Mutating a minibinder against the SAM domain of C. elegans liprin-beta

The binder covers a mostly helical face of the SAM domain of the Caenorhabditis elegans liprin-beta homolog, where a small hydrophobic patch adjoins a run of basic side chains. All structures and binding changes described here are computed predictions, not experimental observations.

Target sequence: WRSEQLADWIAEIGYPQYMNEVSRHVRSGRHFLNMSMNEYEGVLNIKNPVHRKRVAILLRRIEED

Starting binder, 93 residues: SPRVRKELLDLFRAYINSKSPAEVATVKKIVADYKKNGGSMNATVLKALPDEVAVVKDIHLADDGEEISDEEAIKILIDILPQVLKEYDAANS

A model of the two together, with the target as the first chain:
């Protein structure tokens, strides 16, 4: 997936507030999967730890499918 | 399961510590109201804490392969938060 598809996906799972940062900073689905929780917070501005955990779980489910 | 419970405790410790004192007070009120009124508060909790309920469900599915209902997830959340809130108060007294 490319950055635009990932931005659409993060809005679809319920977090449209993070679309812009995902579009700007995430290069690919593999890049997104390899980002740490600290990078989710610092680069994507996901300050809510619950949001970060949900993003990580849901992203890994997509990869496994 | 003990593993899922530990994971939830670690997550909600970080969550509560990320909040302002006013936001923590709001979470405390929701927990207290639920303990007083029970399952009639399920819709109120889902409206106020939707991501918190969702992540409880997500972790159970990911780690144990168990799909749980919103109602079951709320009961677990309300069971976990008092310990986290007590630890928060002790650390910030």
């Amino acid at each position: 997936w490319r950055s635009e598809q990932l931005a659409d996906w993060i809005a679809e799972i319920g977090y449209p507030q993070y679309m812009n940062e995902v579009s700007r900073h995430v290069r690919s689905g593999r890049h997104f999967l390899n980002m740490s929780m600290n990078e989710y917070e610092g680069v994507l501005n996901i300050k809510n730890p619950v949001h970060r955990k949900r993003v990580a779980i849901l992203l890994r489910r997509i990869e496994e499918d | 399961s003990p593993r899922v419970r530990k994971e939830l405790l670690d997550l909600f410790r970080a969550y509560i510590n990320s909040k302002s004192p006013a936001e923590v007070a709001t979470v405390k009120k929701i927990v207290a109201d639920y303990k007083k009124n029970g399952g009639s508060m399920n819709a109120t909790v889902l409206k106020a804490l939707p991501d918190e309920v969702a992540v409880v469900k997500d972790i159970h599915l990911a780690d144990d392969g168990e799909e749980i209902s919103d109602e079951e997830a709320i009961k677990i959340l309300i069971d976990i938060l008092p310990q986290v809130l007590k630890e928060y108060d002790a650390a910030n007294s």

On the target, P49, V50 and I57 offer nonpolar surface, while R52, K53, R54 and R61 supply positive charge. The binder's helix 1 lies across P49, V50 and K53. Its helix 4 runs from target Y15 and H51 past R54 to I57 and R61. Mutations always refer to the binder. Each candidate is made from, and compared with, the best design so far, called the baseline.

Problem. Binder F12 rests against target V50, while binder L61 and A62 only graze target R61 and I57, respectively. What happens to binding when the binder carries F12E+L61I+A62E?

Solution. Binding probably deteriorates, and the baseline stays. The candidate has no reliable modelled placement, so its contacts are unknown. A charged glutamate beside nonpolar V50 is a plausible cost, but the three mutations cannot be judged separately.

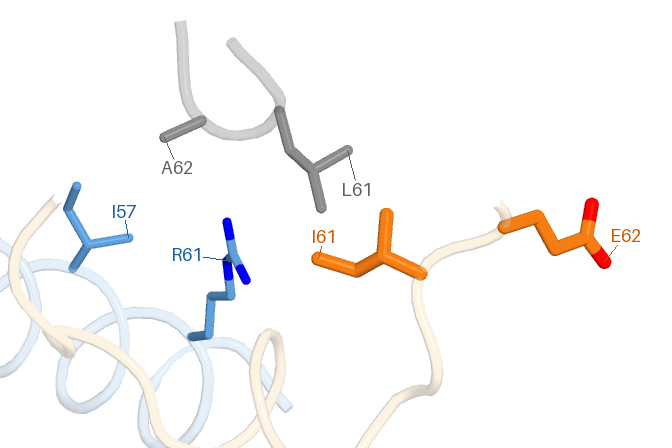
A62E and L61I near target I57 and R61, overlaid on the baseline's pose, with old side chains gray, new ones orange and target residues blue. Throughout, dashed lines are the polar contacts of just the one model drawn; only those that persist from model to model count as bonds in the text.

Problem. Binder A14, in helix 1, touches target P49. Is A14S a gain-of-affinity mutation?

Solution. No, predicted affinity is essentially unchanged, and the mutation is not kept. Serine still touches P49. It is close to alanine in size, and its hydroxyl apparently finds nothing useful to do.

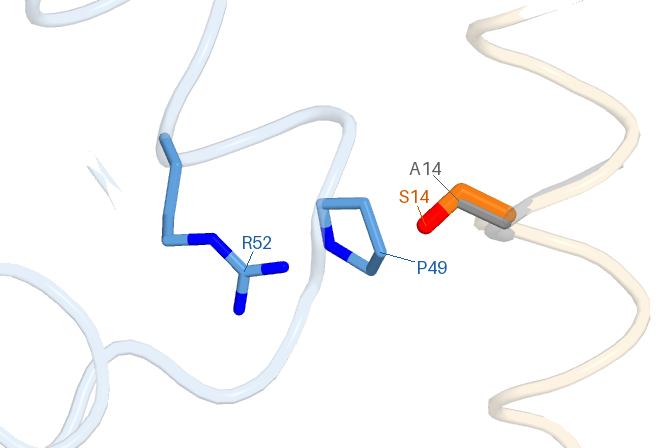
A14S with target P49 and R52.

Problem. Binder L11 lies against target P49, V50 and K53, binder S18 against P49, and binder I59 against K53. Might L11A+S18K+I59A be expected to bind more poorly?

Solution. Yes, much poorer binding is expected, and the baseline stands. No dependable complex emerges. The two alanines remove nonpolar bulk from both contacting helices, and the lysine adds positive charge near a basic surface. Any of these could contribute.

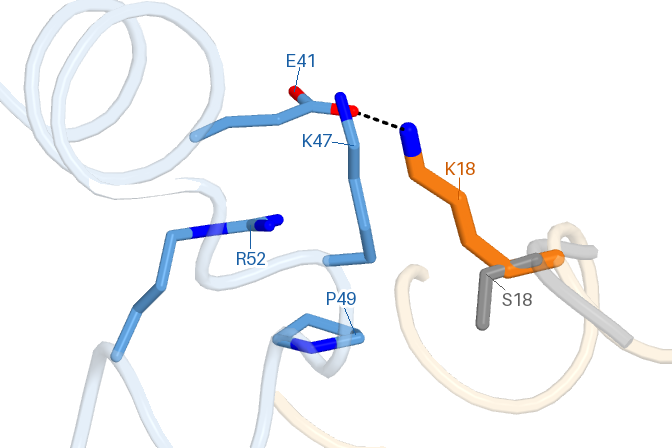
S18K with target E41, K47, P49 and R52.

Problem. Binder L11 spans target P49, V50 and K53. How should L11A alone be ranked against the baseline?

Solution. Far below it in predicted binding, so it is dropped. Again the binder cannot be placed with confidence. A methyl group is probably too small to cover V50 and the hydrocarbon stem of K53. This mutation would suffice to explain the previous result, though that does not show S18K or I59A to be harmless.

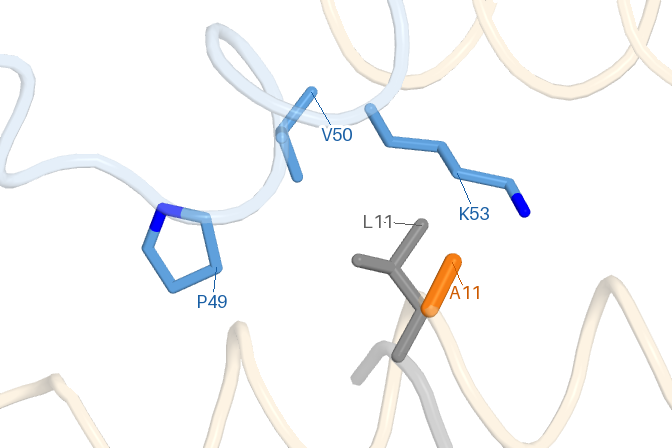
L11A with target P49, V50 and K53.

Problem. Binder A14 touches target P49, and binder Y15 touches target V50. Binder M41, in helix 3, has no lasting contact with the target. Were the binder to carry A14E+Y15W+M41L, how would it fare?

Solution. Likely better than the baseline, and all three mutations are carried forward. E14 keeps the P49 contact and adds a salt bridge to target R52, which neither alanine nor serine can form. W15 sets a larger ring against V50, and L41 stays off the interface. The new charge pair is an attractive explanation, but the credit belongs to the group.

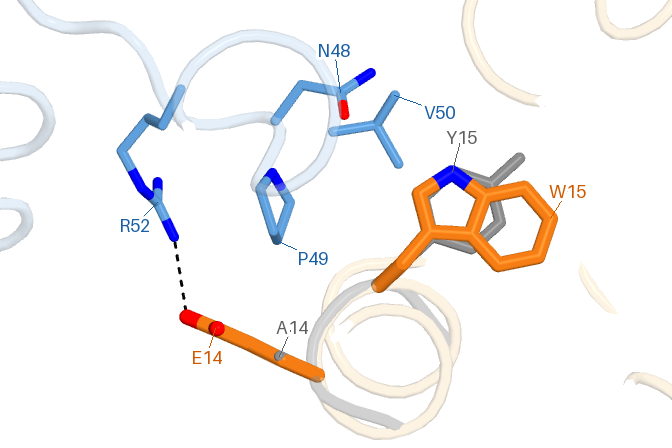
Y15W and A14E with target N48, P49, V50 and R52.

Problem. Binder L11 contacts target P49, V50 and K53, binder V55 contacts V50, K53 and R54, and binder L61 brushes target R61. What happens to binding with L11V+V55L+L61R?

Solution. Binding probably improves, and this candidate becomes the baseline. V11 gives up P49 but holds V50 and K53, while L55 keeps the same partners as valine. Binder E7 now lies against K53 as well as pairing with its charge, and binder I59 loses touch with K53. Shrinking one side chain and enlarging another may give a better fit around V50 and K53. Binder R61 sits against target R61, a meeting of like charges that is no obvious help and may simply be tolerated.

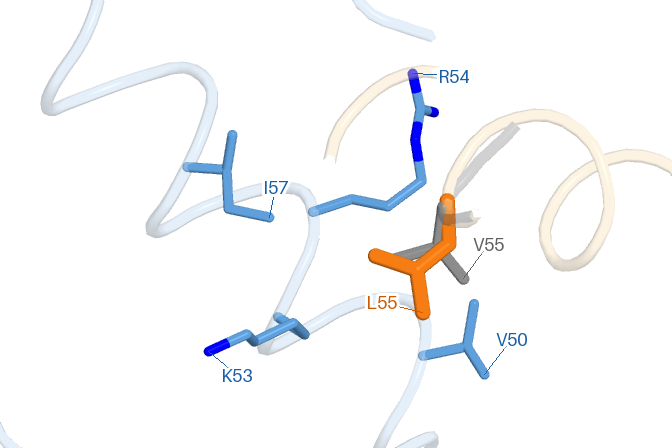
V55L with target V50, K53, R54 and I57.

Problem. Binder F12 lays its ring against target V50. Does F12L raise affinity?

Solution. No, computed affinity stays about level, and F12 is retained. Leucine only skims V50, while binder D58 picks up a contact with target L58. The aromatic ring seems dispensable, at least when another hydrophobic side chain replaces it.

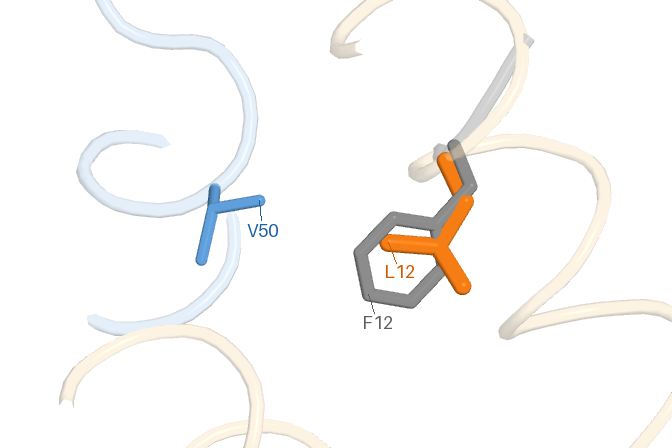
F12L with target V50.

Problem. Binder E7 forms a salt bridge with target K53, binder E14 pairs with R52 and touches P49, and binder L55 meets V50, K53 and R54. Might E7M+E14D+L55I be expected to bind more poorly?

Solution. Yes, far poorer binding is expected, and nothing is kept. The modelled arrangement is too uncertain to read contacts from. Methionine cannot form a salt bridge, aspartate has less reach than glutamate, and isoleucine branches closer to the backbone than leucine. Which difference matters most is unresolved.

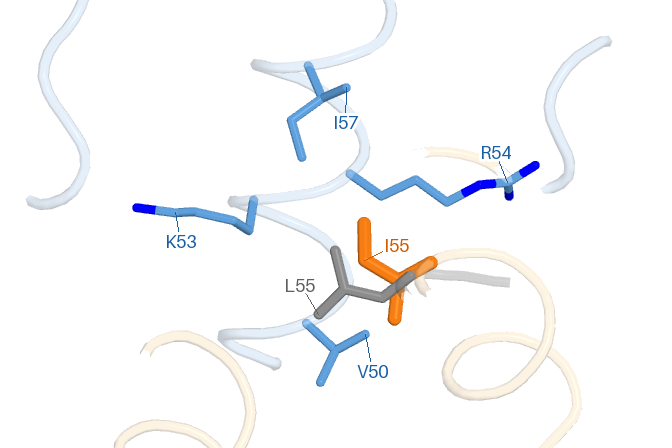
L55I with target V50, K53, R54 and I57.

Problem. Binder E7 pairs with target K53, binder V11 touches V50 and K53, and binder E52 just reaches V50. How should E7D+V11A+E52L be ranked against the baseline?

Solution. Far below it in predicted binding, so the baseline holds. No trustworthy docked structure results. Alanine at position 11 is a natural suspect, given L11A, although a shorter acid at position 7 and the loss of charge at 52 may also count.

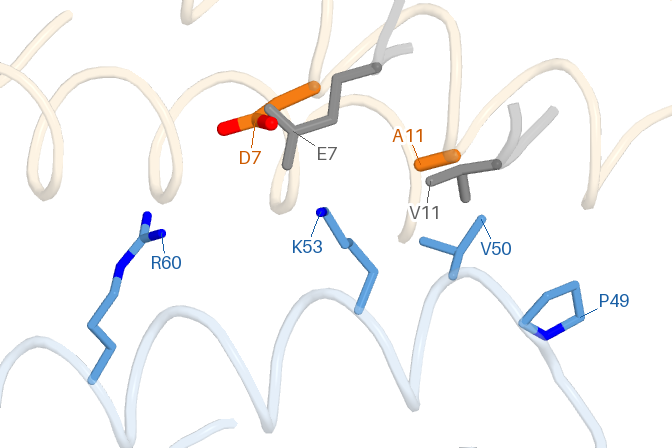
V11A and E7D with target P49, V50, K53 and R60.

Problem. Binder E7 lies along target K53 and pairs with its charge. Were the binder to carry E7Y alone, how would it fare?

Solution. Likely far worse than the baseline, and E7 stays. Tyrosine makes no consistent contact with the target, so both the salt bridge and the packing against K53 vanish. This single mutation suggests that the glutamate is an anchor, which also fits the poor predictions for the candidates containing E7M and E7D.

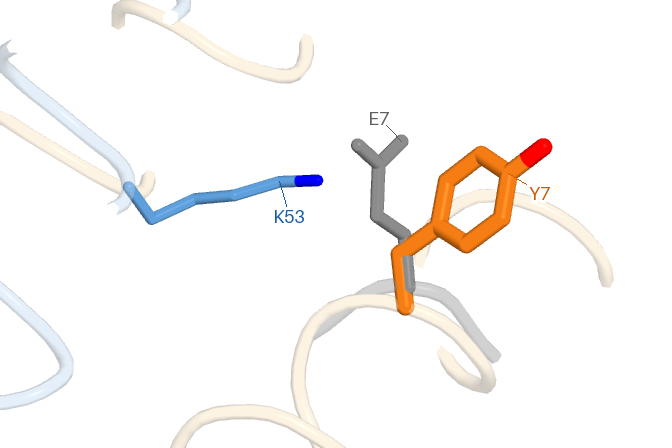
E7Y with target K53.

Problem. Binder V11 touches target V50 and K53, binder D58 pairs with R54 and touches I57, and binder R61 lies beside target R61. What happens to binding with V11H+D58F+R61L?

Solution. Binding probably deteriorates sharply, and the candidate is set aside. Its position on the target is uncertain. Histidine brings a polar ring into a nonpolar contact, and phenylalanine removes the charge partner of R54. Relieving the like-charge pairing at position 61 apparently cannot compensate.

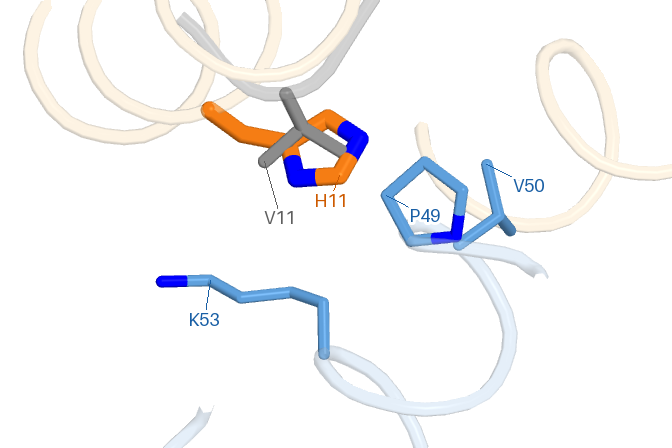
V11H with target P49, V50 and K53.

Problem. Binder V4, in helix 1, does not regularly reach the target. Binder V11 touches V50 and K53, and binder E14 touches P49 and pairs with R52. Is V4I+V11L+E14A a gain-of-affinity combination?

Solution. No, it greatly reduces predicted affinity and is not adopted. A14 still touches P49, but the R52 salt bridge is gone. L11 contacts only K53, and I4 stays clear. Binder F12 also loses V50, and E7 no longer lies against K53. Leucine served at position 11 in the starting design, so it may fit less well alongside L55, though the lost salt bridge could equally be responsible.

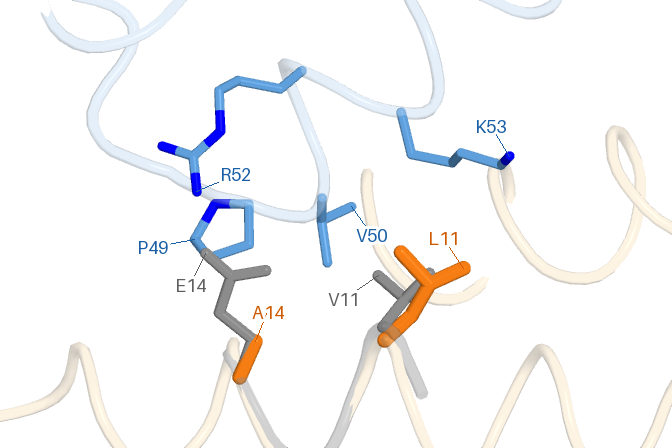
V11L and E14A with target P49, V50, R52 and K53.

Problem. Binder K35, in helix 2, makes no persistent contact with the target. Might K35R be expected to bind more poorly?

Solution. No; binding should be similar, and the baseline is unchanged. Arginine preserves the charge and also stays off the interface, so little effect is unsurprising.

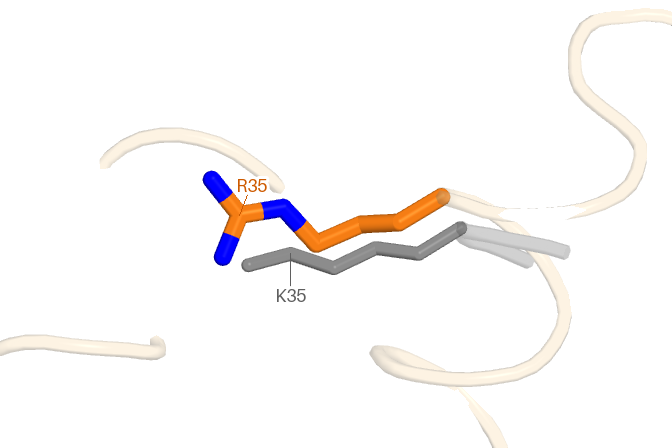
K35R, with no target residue near enough to be drawn.

Problem. Binder F12 contacts target V50, binder E52 grazes V50, and binder R61 neighbours target R61. How should F12K+E52F+R61D be ranked against the baseline?

Solution. Far below it in predicted binding, so it is discarded. The complex is poorly defined. Aspartate might seem a natural partner for target R61, but any benefit is hidden in this combination. As with F12E, a charge replaces a hydrophobic side chain beside V50, though neither mutation is tested alone.

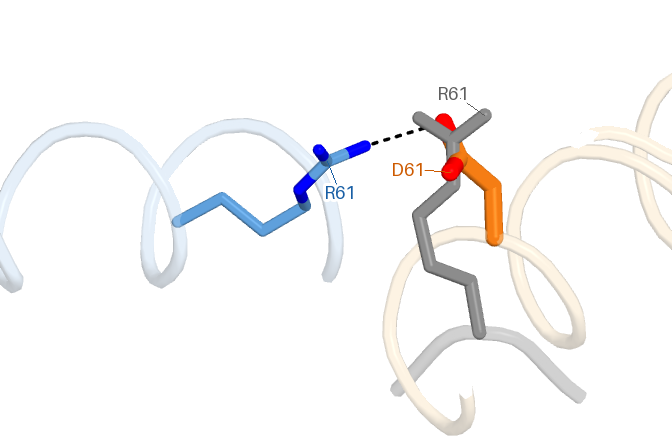
R61D with target R61.

Problem. Binder E67 sits in a loop and has no stable contact with the target. Were the binder to carry E67R, how would it fare?

Solution. Likely better than the baseline, and the mutation is carried forward. R67 does not engage the target either, so the contacts do not explain the gain. An effect on the binder's own acidic loop is possible but speculative.

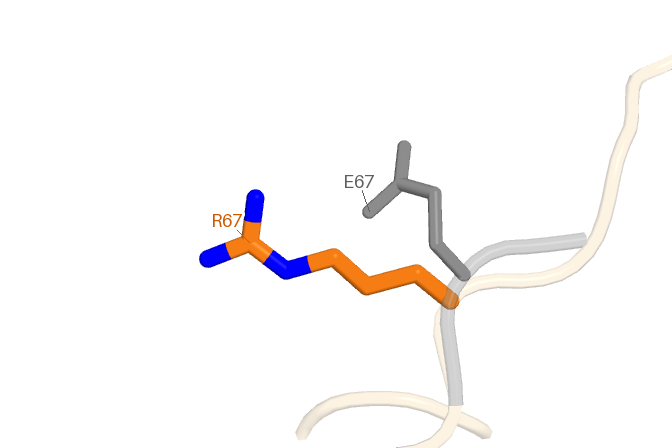
E67R, with no target residue near enough to be drawn.

Problem. Binder R3 in helix 1 and A22 in helix 2 have no regular target partners, while binder L55 meets V50, K53 and R54. What happens to binding with R3A+A22E+L55V?

Solution. Binding probably deteriorates greatly, and the baseline remains. A3 and E22 stay off the interface, and V55 keeps leucine's three partners. Binder S18 regains P49 and I59 regains K53, but F12 loses V50. Valines at both 11 and 55 may leave the interface underfilled, although the two mutations away from the interface cannot be excluded.

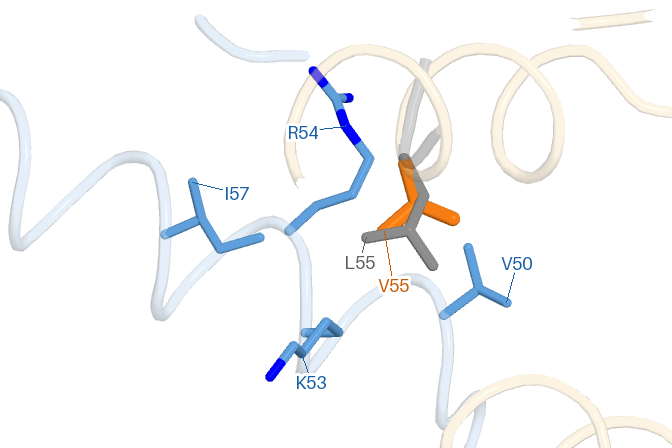
L55V with target V50, K53, R54 and I57.

The best design overall is the starting binder with L11V+A14E+Y15W+M41L+V55L+L61R+E67R. It is predicted to bind far better than the start, with a confidently modelled interface.

Final binder: SPRVRKELLDVFREWINSKSPAEVATVKKIVADYKKNGGSLNATVLKALPDEVALVKDIHRADDGERISDEEAIKILIDILPQVLKEYDAANS

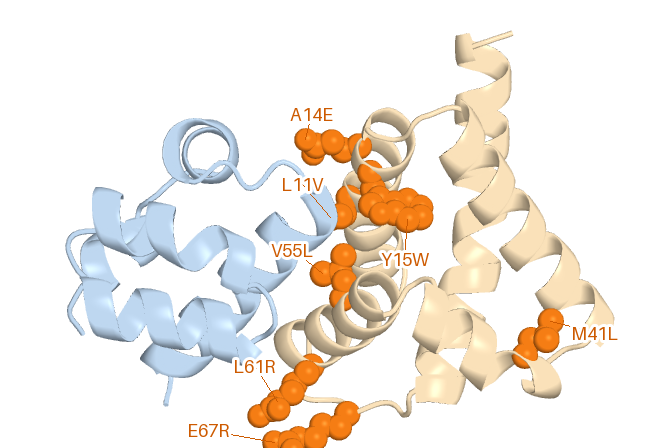
The final complex, with the target pale blue, the binder pale orange and the side chains that differ from the start as orange spheres.

The predictions favor a hydrophobic cluster over target V50 and the stem of K53. Binder position 11 needs more nonpolar bulk than alanine, and the preferred pairing is V11 with L55. W15 and F12 complete the cover of V50, with leucine an acceptable substitute at 12. Further along helix 4, binder A54 rests against target R54, and binder I59 against target I57.

Around this cluster, the predictions favor acidic side chains that reach the target's basic ones: binder E7 for K53, E14 for R52 despite the nearby target E41, and D58 for R54. Only E7 is supported by a mutation that removes the acid and changes nothing else. Binder D51 hydrogen-bonds to target Y15 and H51 but is never varied. Binder R61 is tolerated beside target R61, and R67 improves the prediction for no visible reason.

The clearest things to avoid are alanine at position 11 and tyrosine in place of E7. On weaker evidence from combined mutations, the predictions also discourage a charge at 12, histidine at 11, valine or isoleucine at 55 alongside V11, and shortening or removing the acids that form the salt bridges.